User: The target is a DUF2958 domain-containing protein from Spirochaetota, with the sequence MILLPLEIEEQIPLLYSTENYKPENVSVIIKYFYPCGSATWYVTEYSPADKLFFGFAELLRGEGELGYFSLAELSNFKDKYGIGIERDVNFSGCLLQVILNGKRP

The starting minibinder is SSLRENAPPETKERADELFAEVKRLKAEVAKNPDADVQLALIAAKAKAIKYIKDNPDLRKRGGVSFVYFDGRWERI

Predicted structure:
Amino acid sequence: MILLPLEIEEQIPLLYSTENYKPENVSVIIKYFYPCGSATWYVTEYSPADKLFFGFAELLRGEGELGYFSLAELSNFKDKYGIGIERDVNFSGCLLQVILNGKRP
Amino acid sequence: SSLRENAPPETKERADELFAEVKRLKAEVAKNPDADVQLALIAAKAKAIKYIKDNPDLRKRGGVSFVYFDGRWERI
């Protein structure tokens, strides 16, 4: 699947553009997930120049945190069955505060 | 890099620890690309990149941001 369609890419705030906003005023635009595990990524910012996301990643059990991750890392991930990271096409967005408060829409 | 030369010693030590873990996991993925190992590498890189961005004294001058991977500075 295409992880970052152009129309979605154009809607993501640039890196650092939300750093001074409270989480209740920051939108989560994309959810990525690993279908064979619990790893999830909630994206709030993107740099087209660096192909770098900022958002909330919960990659290890109970260790969700804000950080940076690249489009390449998500695109290149493949497990032993050839299964990669997917974009949740049913994700309708949420505020970052929702994620930081422990919900996982 | 002039940024790294001027950074506080404890900041350099922490950056070295974070990127050493990235280097270790890159080698482990090369030997065993299991899903858990690949996810650990992604997590380690995310933490290392955030530390560099939170500590600008570690970055190169000139307005571009780089991270230290595998013995060299790479653009972020």
């Amino acid at each position: 699947m295409i992880l970052l369609p152009l129309e979605i890419e154009e809607q993501i705030p640039l890196l650092y553009s939300t750093e001074n906003y409270k989480p209740e005023n920051v939108s989560v635009i994309i959810k990525y997930f690993y279908p064979c595990g619990s790893a999830t990524w909630y994206v709030t910012e993107y740099s087209p120049a660096d192909k770098l996301f900022f958002g909330f990643a919960e990659l290890l059990r109970g260790e969700g945190e804000l950080g940076y991750f690249s489009l390449a890392e998500l695109s290149n991930f493949k497990d032993k069955y050839g299964i990669g990271i997917e974009r949740d096409v049913n994700f309708s967005g949420c505020l970052l505060q929702v994620i930081l408060n422990g919900k996982r829409p | 890099s002039s940024l790294r030369e001027n950074a506080p010693p404890e900041t350099k030590e922490r950056a070295d620890e974070l990127f050493a873990e990235v280097k270790r996991l890159k080698a482990e993925v090369a030997k065993n690309p299991d899903a858990d190992v690949q996810l650990a590498l992604i997590a380690a890189k995310a933490k290392a990149i955030k530390y560099i961005k939170d500590n600008p004294d570690l970055r190169k001058r000139g307005g571009v941001s780089f991270v230290y991977f595998d013995g060299r500075w790479e653009r972020i």

Where do they meet?

Advisor: Every structure and effect here is a prediction, with no binding measurements behind it. The binder's second helix lies across the target, with A35, Q38 and L39 gathered around target F77, which forms an aromatic patch with Y34 and W41. Binder I42 and A43 cover target L59, and binder K45 pairs with target E73. Farther along, binder I49, K50 and K53 meet the target strand bearing Y68.

User: Binder A35 rests against target Y34 and F77. What's A35->P likely to do to binding?

Advisor: Likely diminish it greatly. The mutant has no reliable predicted pose. Proline restricts the backbone and may distort this part of the helix where it meets the aromatic patch.

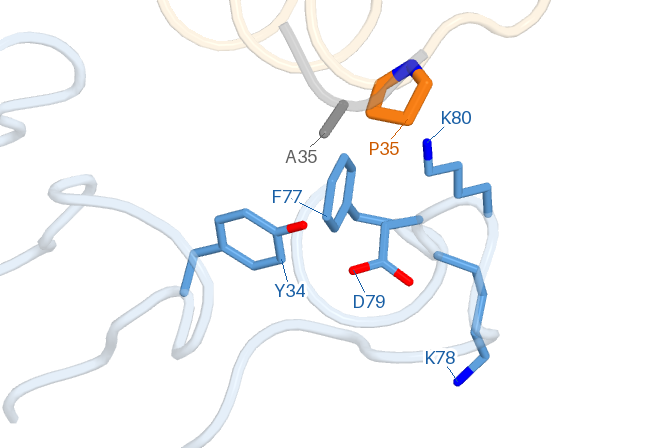
A35->P near target Y34 and F77, with the old side chain gray, the new one orange and target residues blue. Each close-up shows one of several predicted models, with close polar atoms joined by dashes; the description keeps to bonds found in a majority of the models.

User: At the same spot, determine whether A35->F retains, exceeds or falls short of the starting design's binding.

Advisor: It falls far short in the prediction, again without a dependable placement. Phenylalanine is probably too bulky for the space beside target Y34 and F77. Alanine stays.

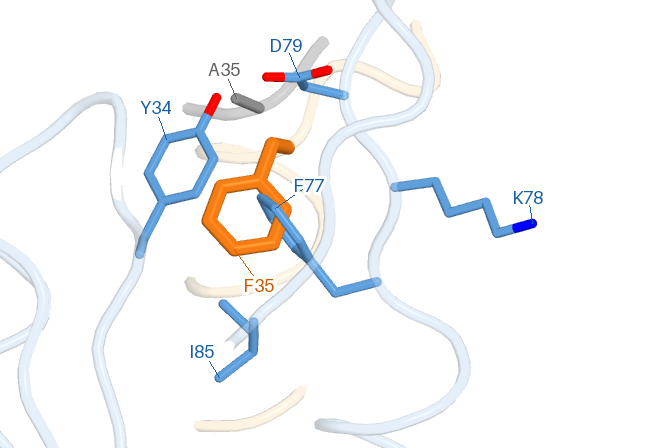
A35->F overlaid on the earlier pose, beside target Y34, F77 and I85.

User: Binder K45 forms a salt bridge with target E73. Does K45->P leave binding intact?

Advisor: No, it is predicted to impair binding severely, leaving the pose uncertain. Proline removes the positive charge and a backbone hydrogen bond donor in mid-helix, and either loss could be responsible.

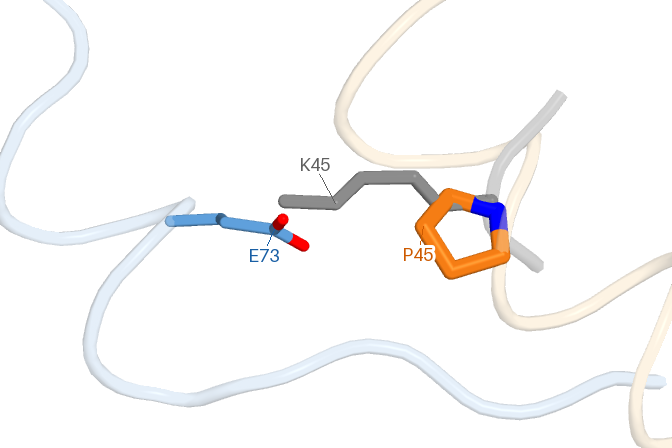
K45->P beside target E73.

User: Binder L39 nestles against target A39, W41 and F77. What's your best estimate of whether L39->M strengthens, weakens or preserves binding?

Advisor: Weakens, by this estimate, and no convincing complex emerges. Methionine is also hydrophobic, but its flexible, unbranched chain may fit the patch less snugly than leucine.

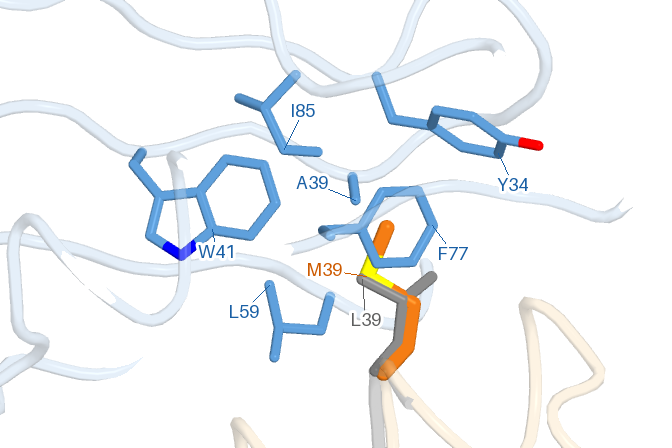
L39->M among target Y34, A39, W41 and F77.

User: Could you check whether L39->V gives the target a stronger partner than the starting design?

Advisor: No, a much weaker one is predicted, with no clear docking position. Valine is shorter and less suited to a helix, so this position seems to need leucine's reach and shape as well as its hydrophobicity.

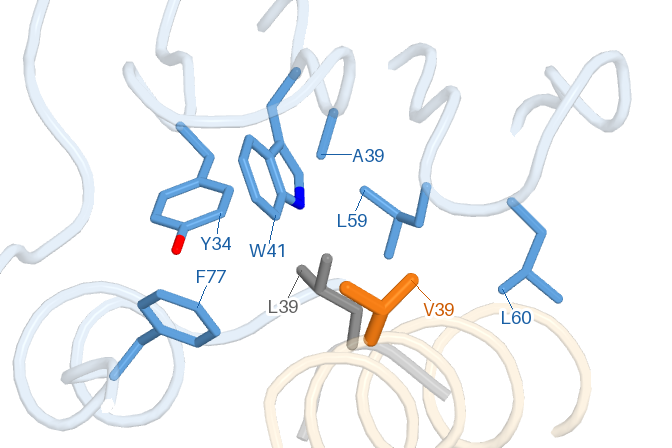
L39->V overlaid on the earlier pose, near target A39, W41 and F77.

User: Binder S65 sits in a loop, with no consistent target contact. What's S65->Q likely to do to binding?

Advisor: Likely enhance it, so this mutant becomes the parent sequence for further changes. Q65 makes no lasting contact either, but the modelled pose shifts. Binder S2 now hydrogen bonds to the backbone of target E19, and binder L3 meets target L66 and L96. The benefit appears to be indirect.

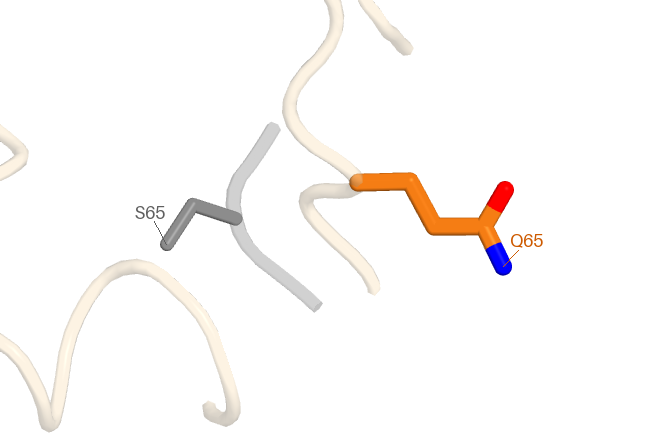
S65->Q, with the old binder overlaid on the new pose.

User: Binder E74, on the second strand, has no regular partner on the target. Does E74->H retain, exceed or fall short of the parent sequence's binding?

Advisor: It falls short, as computed. H74 only grazes target D50, while the pose moves and the new contacts of binder S2 and L3 disappear. That rearrangement may cost more than the histidine offers, and E74 stays.

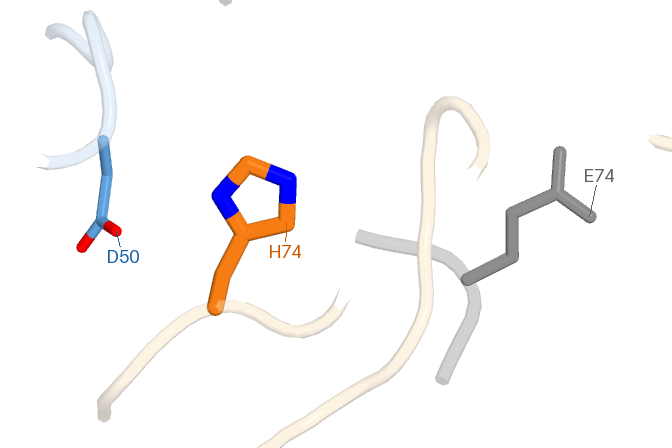
E74->H near target D50, with the old binder overlaid on the new pose.

User: Binder W73, on that same strand, also lacks a stable target contact. Does W73->L leave binding intact?

Advisor: Yes, predicted binding is essentially untouched. Leucine doesn't engage the target either. Binder S2 loses its bond to target E19 and binder L3 leaves target L66, which suggests that those contacts matter little. With no gain, the change isn't kept.

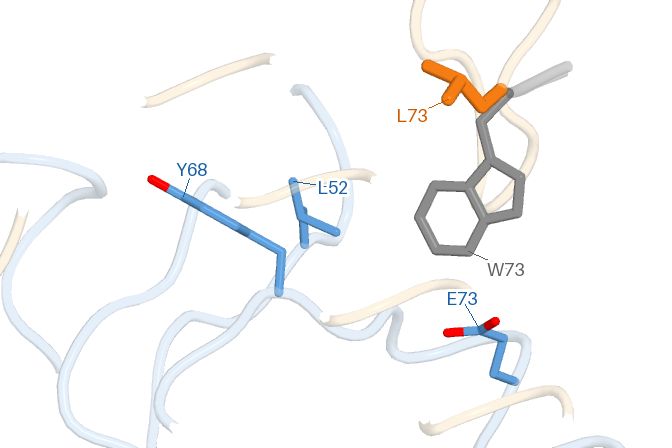
W73->L with target L52, Y68 and E73.

User: Back on the second helix, binder K47 just brushes target E65. Would you estimate that K47->L strengthens, weakens or preserves binding?

Advisor: Weakens, by this estimate. Leucine brushes E65 too, and binder L3 parts from target L66, a loss the previous mutant tolerates. The contacts don't explain the result, though a nonpolar group may be a poor neighbour for glutamate.

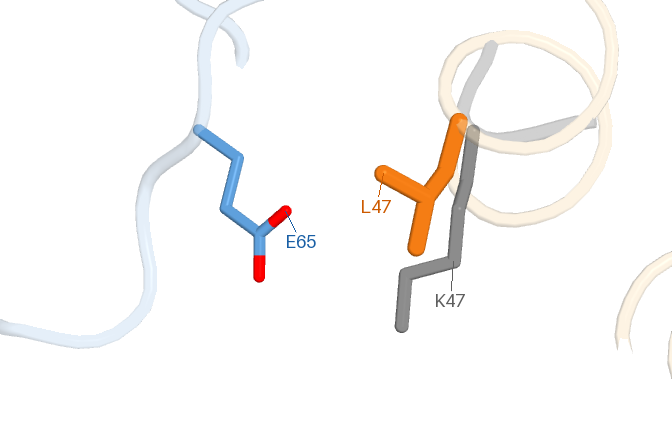
K47->L beside target E65.

User: In the parent sequence, binder I42 leans on target E73. Does I42->N give the target a stronger partner?

Advisor: No, a far weaker one is expected, and its placement is unresolved. Asparagine is polar and a poor helix former, so it probably takes away hydrophobic packing and unsettles the binding helix.

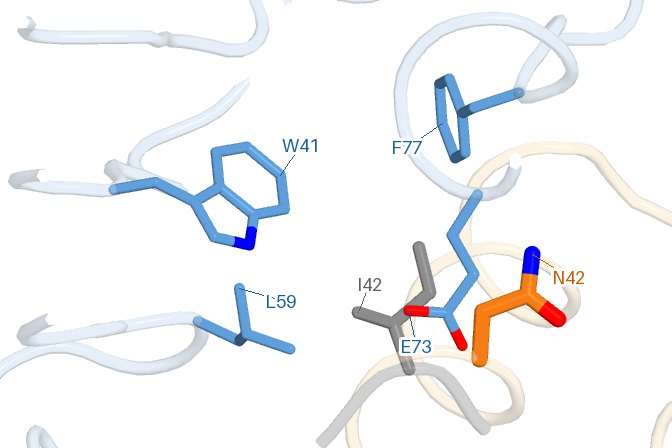
I42->N overlaid on the earlier pose, near target W41, L59, E73 and F77.

User: Binder I49, two helical turns along, lies against target Y68. What's I49->R likely to do to binding?

Advisor: Likely enhance it greatly, and this becomes the parent sequence. In the modelled complex, R49 lies against target L52 and Y68, hydrogen bonds to the Y68 backbone and forms a salt bridge with target E73. The pose shifts: binder K53 gains contact with target Y16 and a salt bridge to E19, binder V64 reaches target Y68, and binder S2 and L3 let go. Arginine seems to suit the site because its stem can pack while its charged tip serves polar partners.

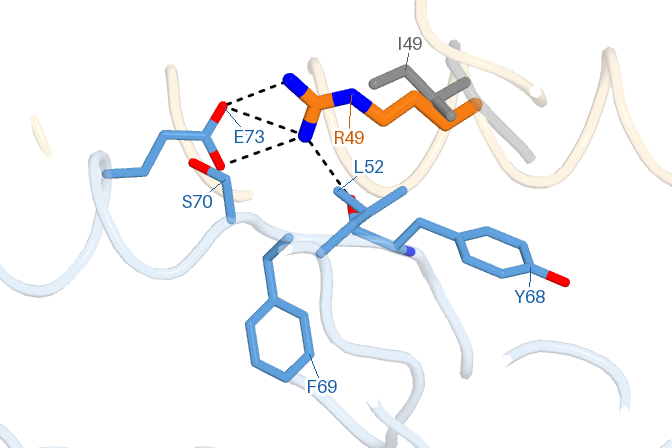
I49->R among target L52, Y68 and E73.

User: Binder K47 now rests on target E65. Determine whether K47->R retains, exceeds or falls short of the parent sequence's binding.

Advisor: Retains it, according to the prediction. Arginine keeps the contact and adds a salt bridge with E65, perhaps gaining only about as much as it costs to strip water from the charges. Lysine stays.

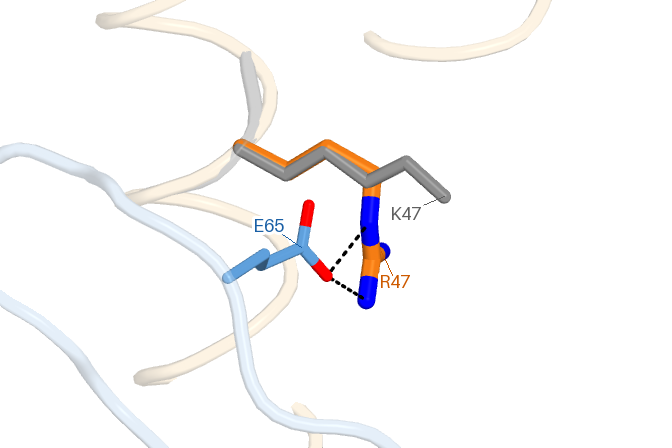
K47->R beside target E65.

User: Binder K45 still has its salt bridge to target E73. Does K45->I leave binding intact?

Advisor: No, it impairs predicted binding. Isoleucine scarcely reaches E73. Elsewhere, binder A35 trades target D79 for Y34 and binder K53 gains a hydrogen bond to target Y16, while binder A46 loses its backbone bond to target Y68 and binder K50 leaves target F54. Both replacements at 45 remove the charge, which suggests that the salt bridge is useful.

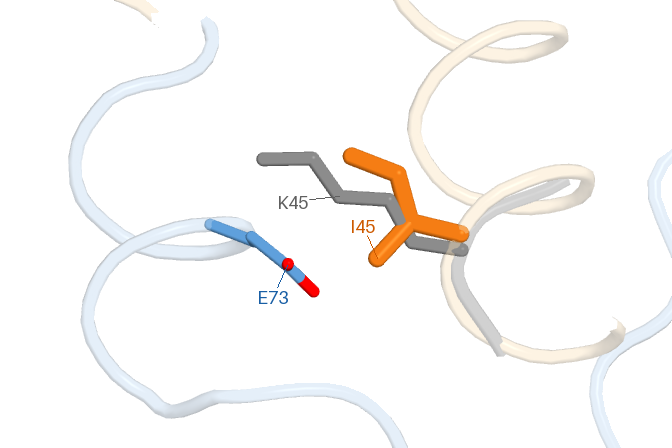
K45->I beside target E73.

User: Binder Q65 now touches target L52 from its loop. What's your estimate of whether Q65->Y strengthens, weakens or preserves binding?

Advisor: Weakens, by this estimate. Tyrosine finds no steady partner, and binder V64 loses target Y68, although binder F69 picks up target D50 and L52, and binder A35 meets target Y34. The ring may keep the loop from settling against the target, so glutamine stays.

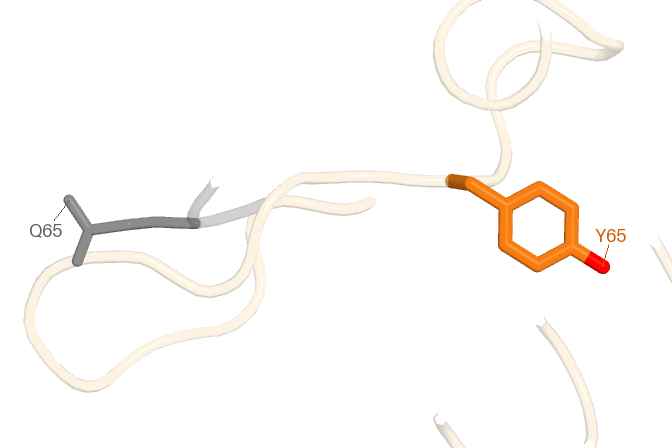
Q65->Y, with the old binder overlaid on the new pose.

User: Returning to binder K47, against target E65, could you check whether K47->E makes a stronger partner than the parent sequence?

Advisor: No, an equivalent one is predicted, and it isn't carried forward. The mutant puts a negative charge near E65 and loses the backbone bond between binder A46 and target Y68. Charge at 47 apparently counts for little.

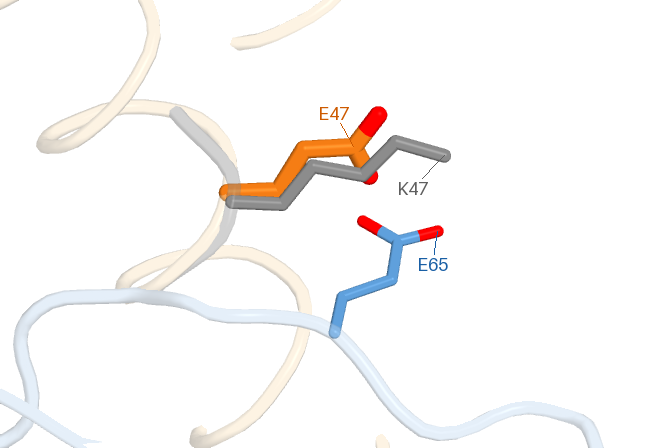
K47->E beside target E65.

User: Binder R49 engages target L52, Y68 and E73. What's R49->K likely to do to binding?

Advisor: Likely diminish it sharply. The modelled lysine keeps the E73 salt bridge and still touches Y68, but loses L52 and the bond to the Y68 backbone. Binder K53 exchanges its salt bridge with target E19 for a hydrogen bond to Y16, binder A35 moves from target D79 to Y34, and binder L39 loses target A39. Positive charge alone seems insufficient, since arginine's broad tip can reach several partners at once.

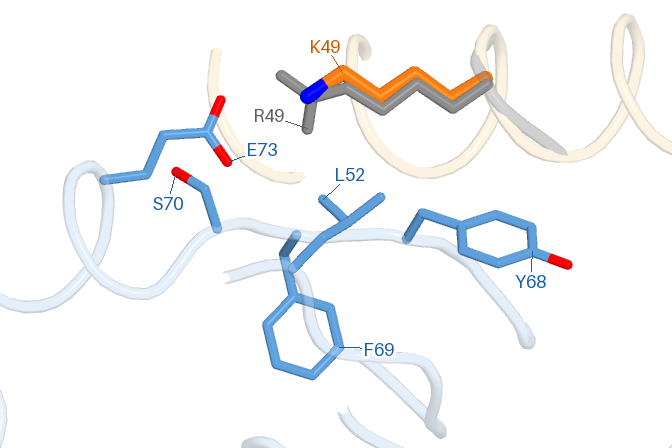
R49->K among target L52, Y68 and E73.

User: With binder K47 still on target E65, does K47->Q retain, exceed or fall short of the parent sequence's binding?

Advisor: Retains it, as computed, so the parent sequence stands. Glutamine stays against E65 and adds a hydrogen bond to the backbone of target L66. The polar residues tried here appear interchangeable. Only leucine fares worse, and that is in an earlier parent sequence.

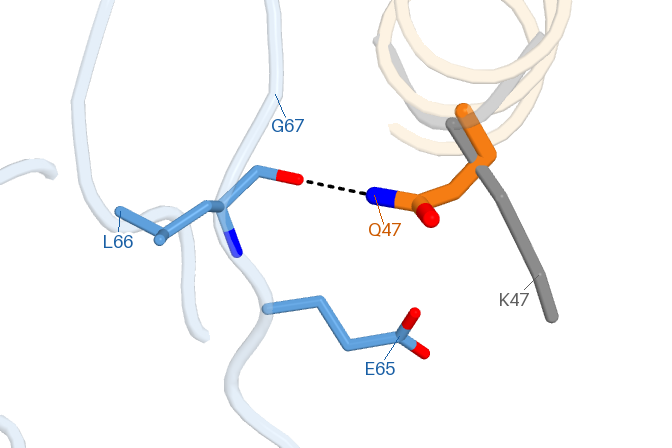
K47->Q near target E65, L66 and G67.

User: Binder I52 is on the second helix but has no persistent target contact. Does I52->Y leave binding intact?

Advisor: Yes, and it is predicted to improve it, so the change joins the parent sequence. The tyrosine has no persistent contact either, but binder A46 gains packing against target F69, and binder Q65 hydrogen bonds to target D50. It may adjust how the helix and loop sit, though the contacts don't show how.

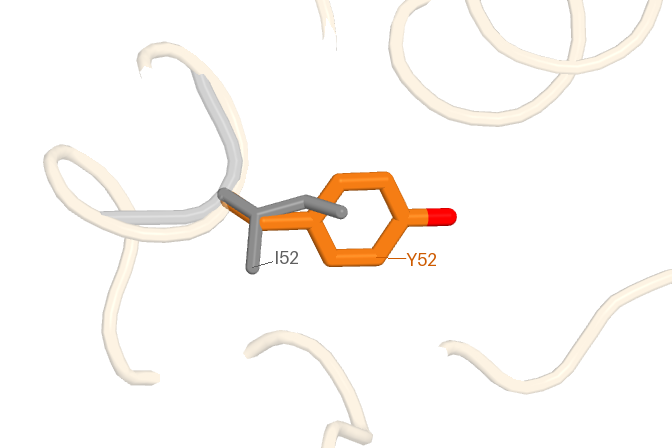
I52->Y on the binder.

User: Binder L39 now touches target Y34, A39, W41, L59 and F77. Would you estimate that L39->S strengthens, weakens or preserves binding?

Advisor: Weakens it greatly, by this estimate, with no trustworthy pose. Small, polar serine probably leaves the hydrophobic patch unfilled. As with methionine and valine, leucine seems the better fit.

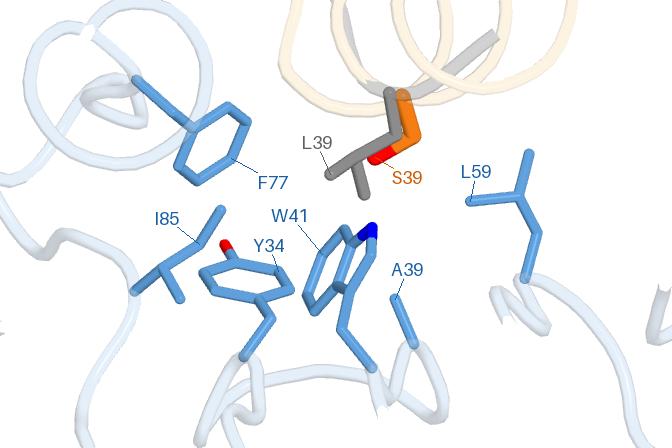
L39->S overlaid on the earlier pose, among target Y34, A39, W41, L59 and F77.

User: Which design is best overall, and what does this target want from a binder?

Advisor: The best carries S65->Q, I49->R and I52->Y. It has a confidently modelled interface and is predicted to bind far better than the start. Its sequence is SSLRENAPPETKERADELFAEVKRLKAEVAKNPDADVQLALIAAKAKARKYYKDNPDLRKRGGVQFVYFDGRWERI

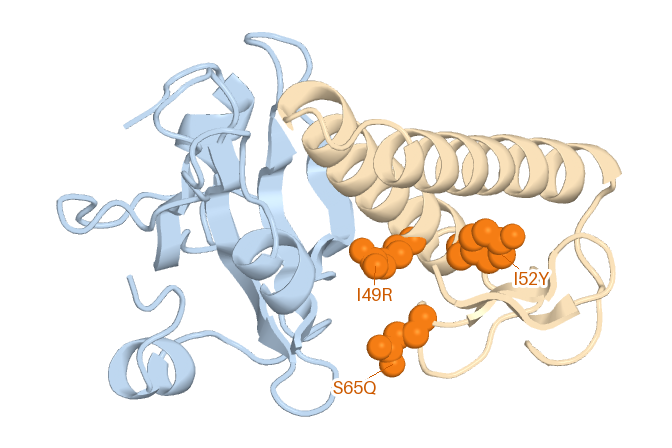
The final complex, with the target pale blue, the binder pale orange and side chains that differ from the start as orange spheres.

The predictions favor a helix that brings closely fitting nonpolar side chains to the region around target W41 and F77: a small alanine at binder position 35, leucine at 39 and isoleucine at 42. Farther along, they favor lysine at 45 and especially arginine at 49, both paired with target E73, with the arginine also holding the backbone of target Y68. Binder Q38, A43, A46, K50 and K53 contribute contacts too, but no mutant tests them.

At the margins, the predictions favor glutamine at binder position 65 and tyrosine at 52, so residues with no steady target contact can still matter. Binder position 47 accepts polar side chains of either charge or none, and extra bonds there bring no clear gain. The predictions argue against proline in the binding helix, bulk at 35, a shorter or more flexible side chain at 39, asparagine at 42, nonpolar replacements at 45 or 47, tyrosine at 65, histidine at 74, and treating lysine as a substitute for arginine at 49.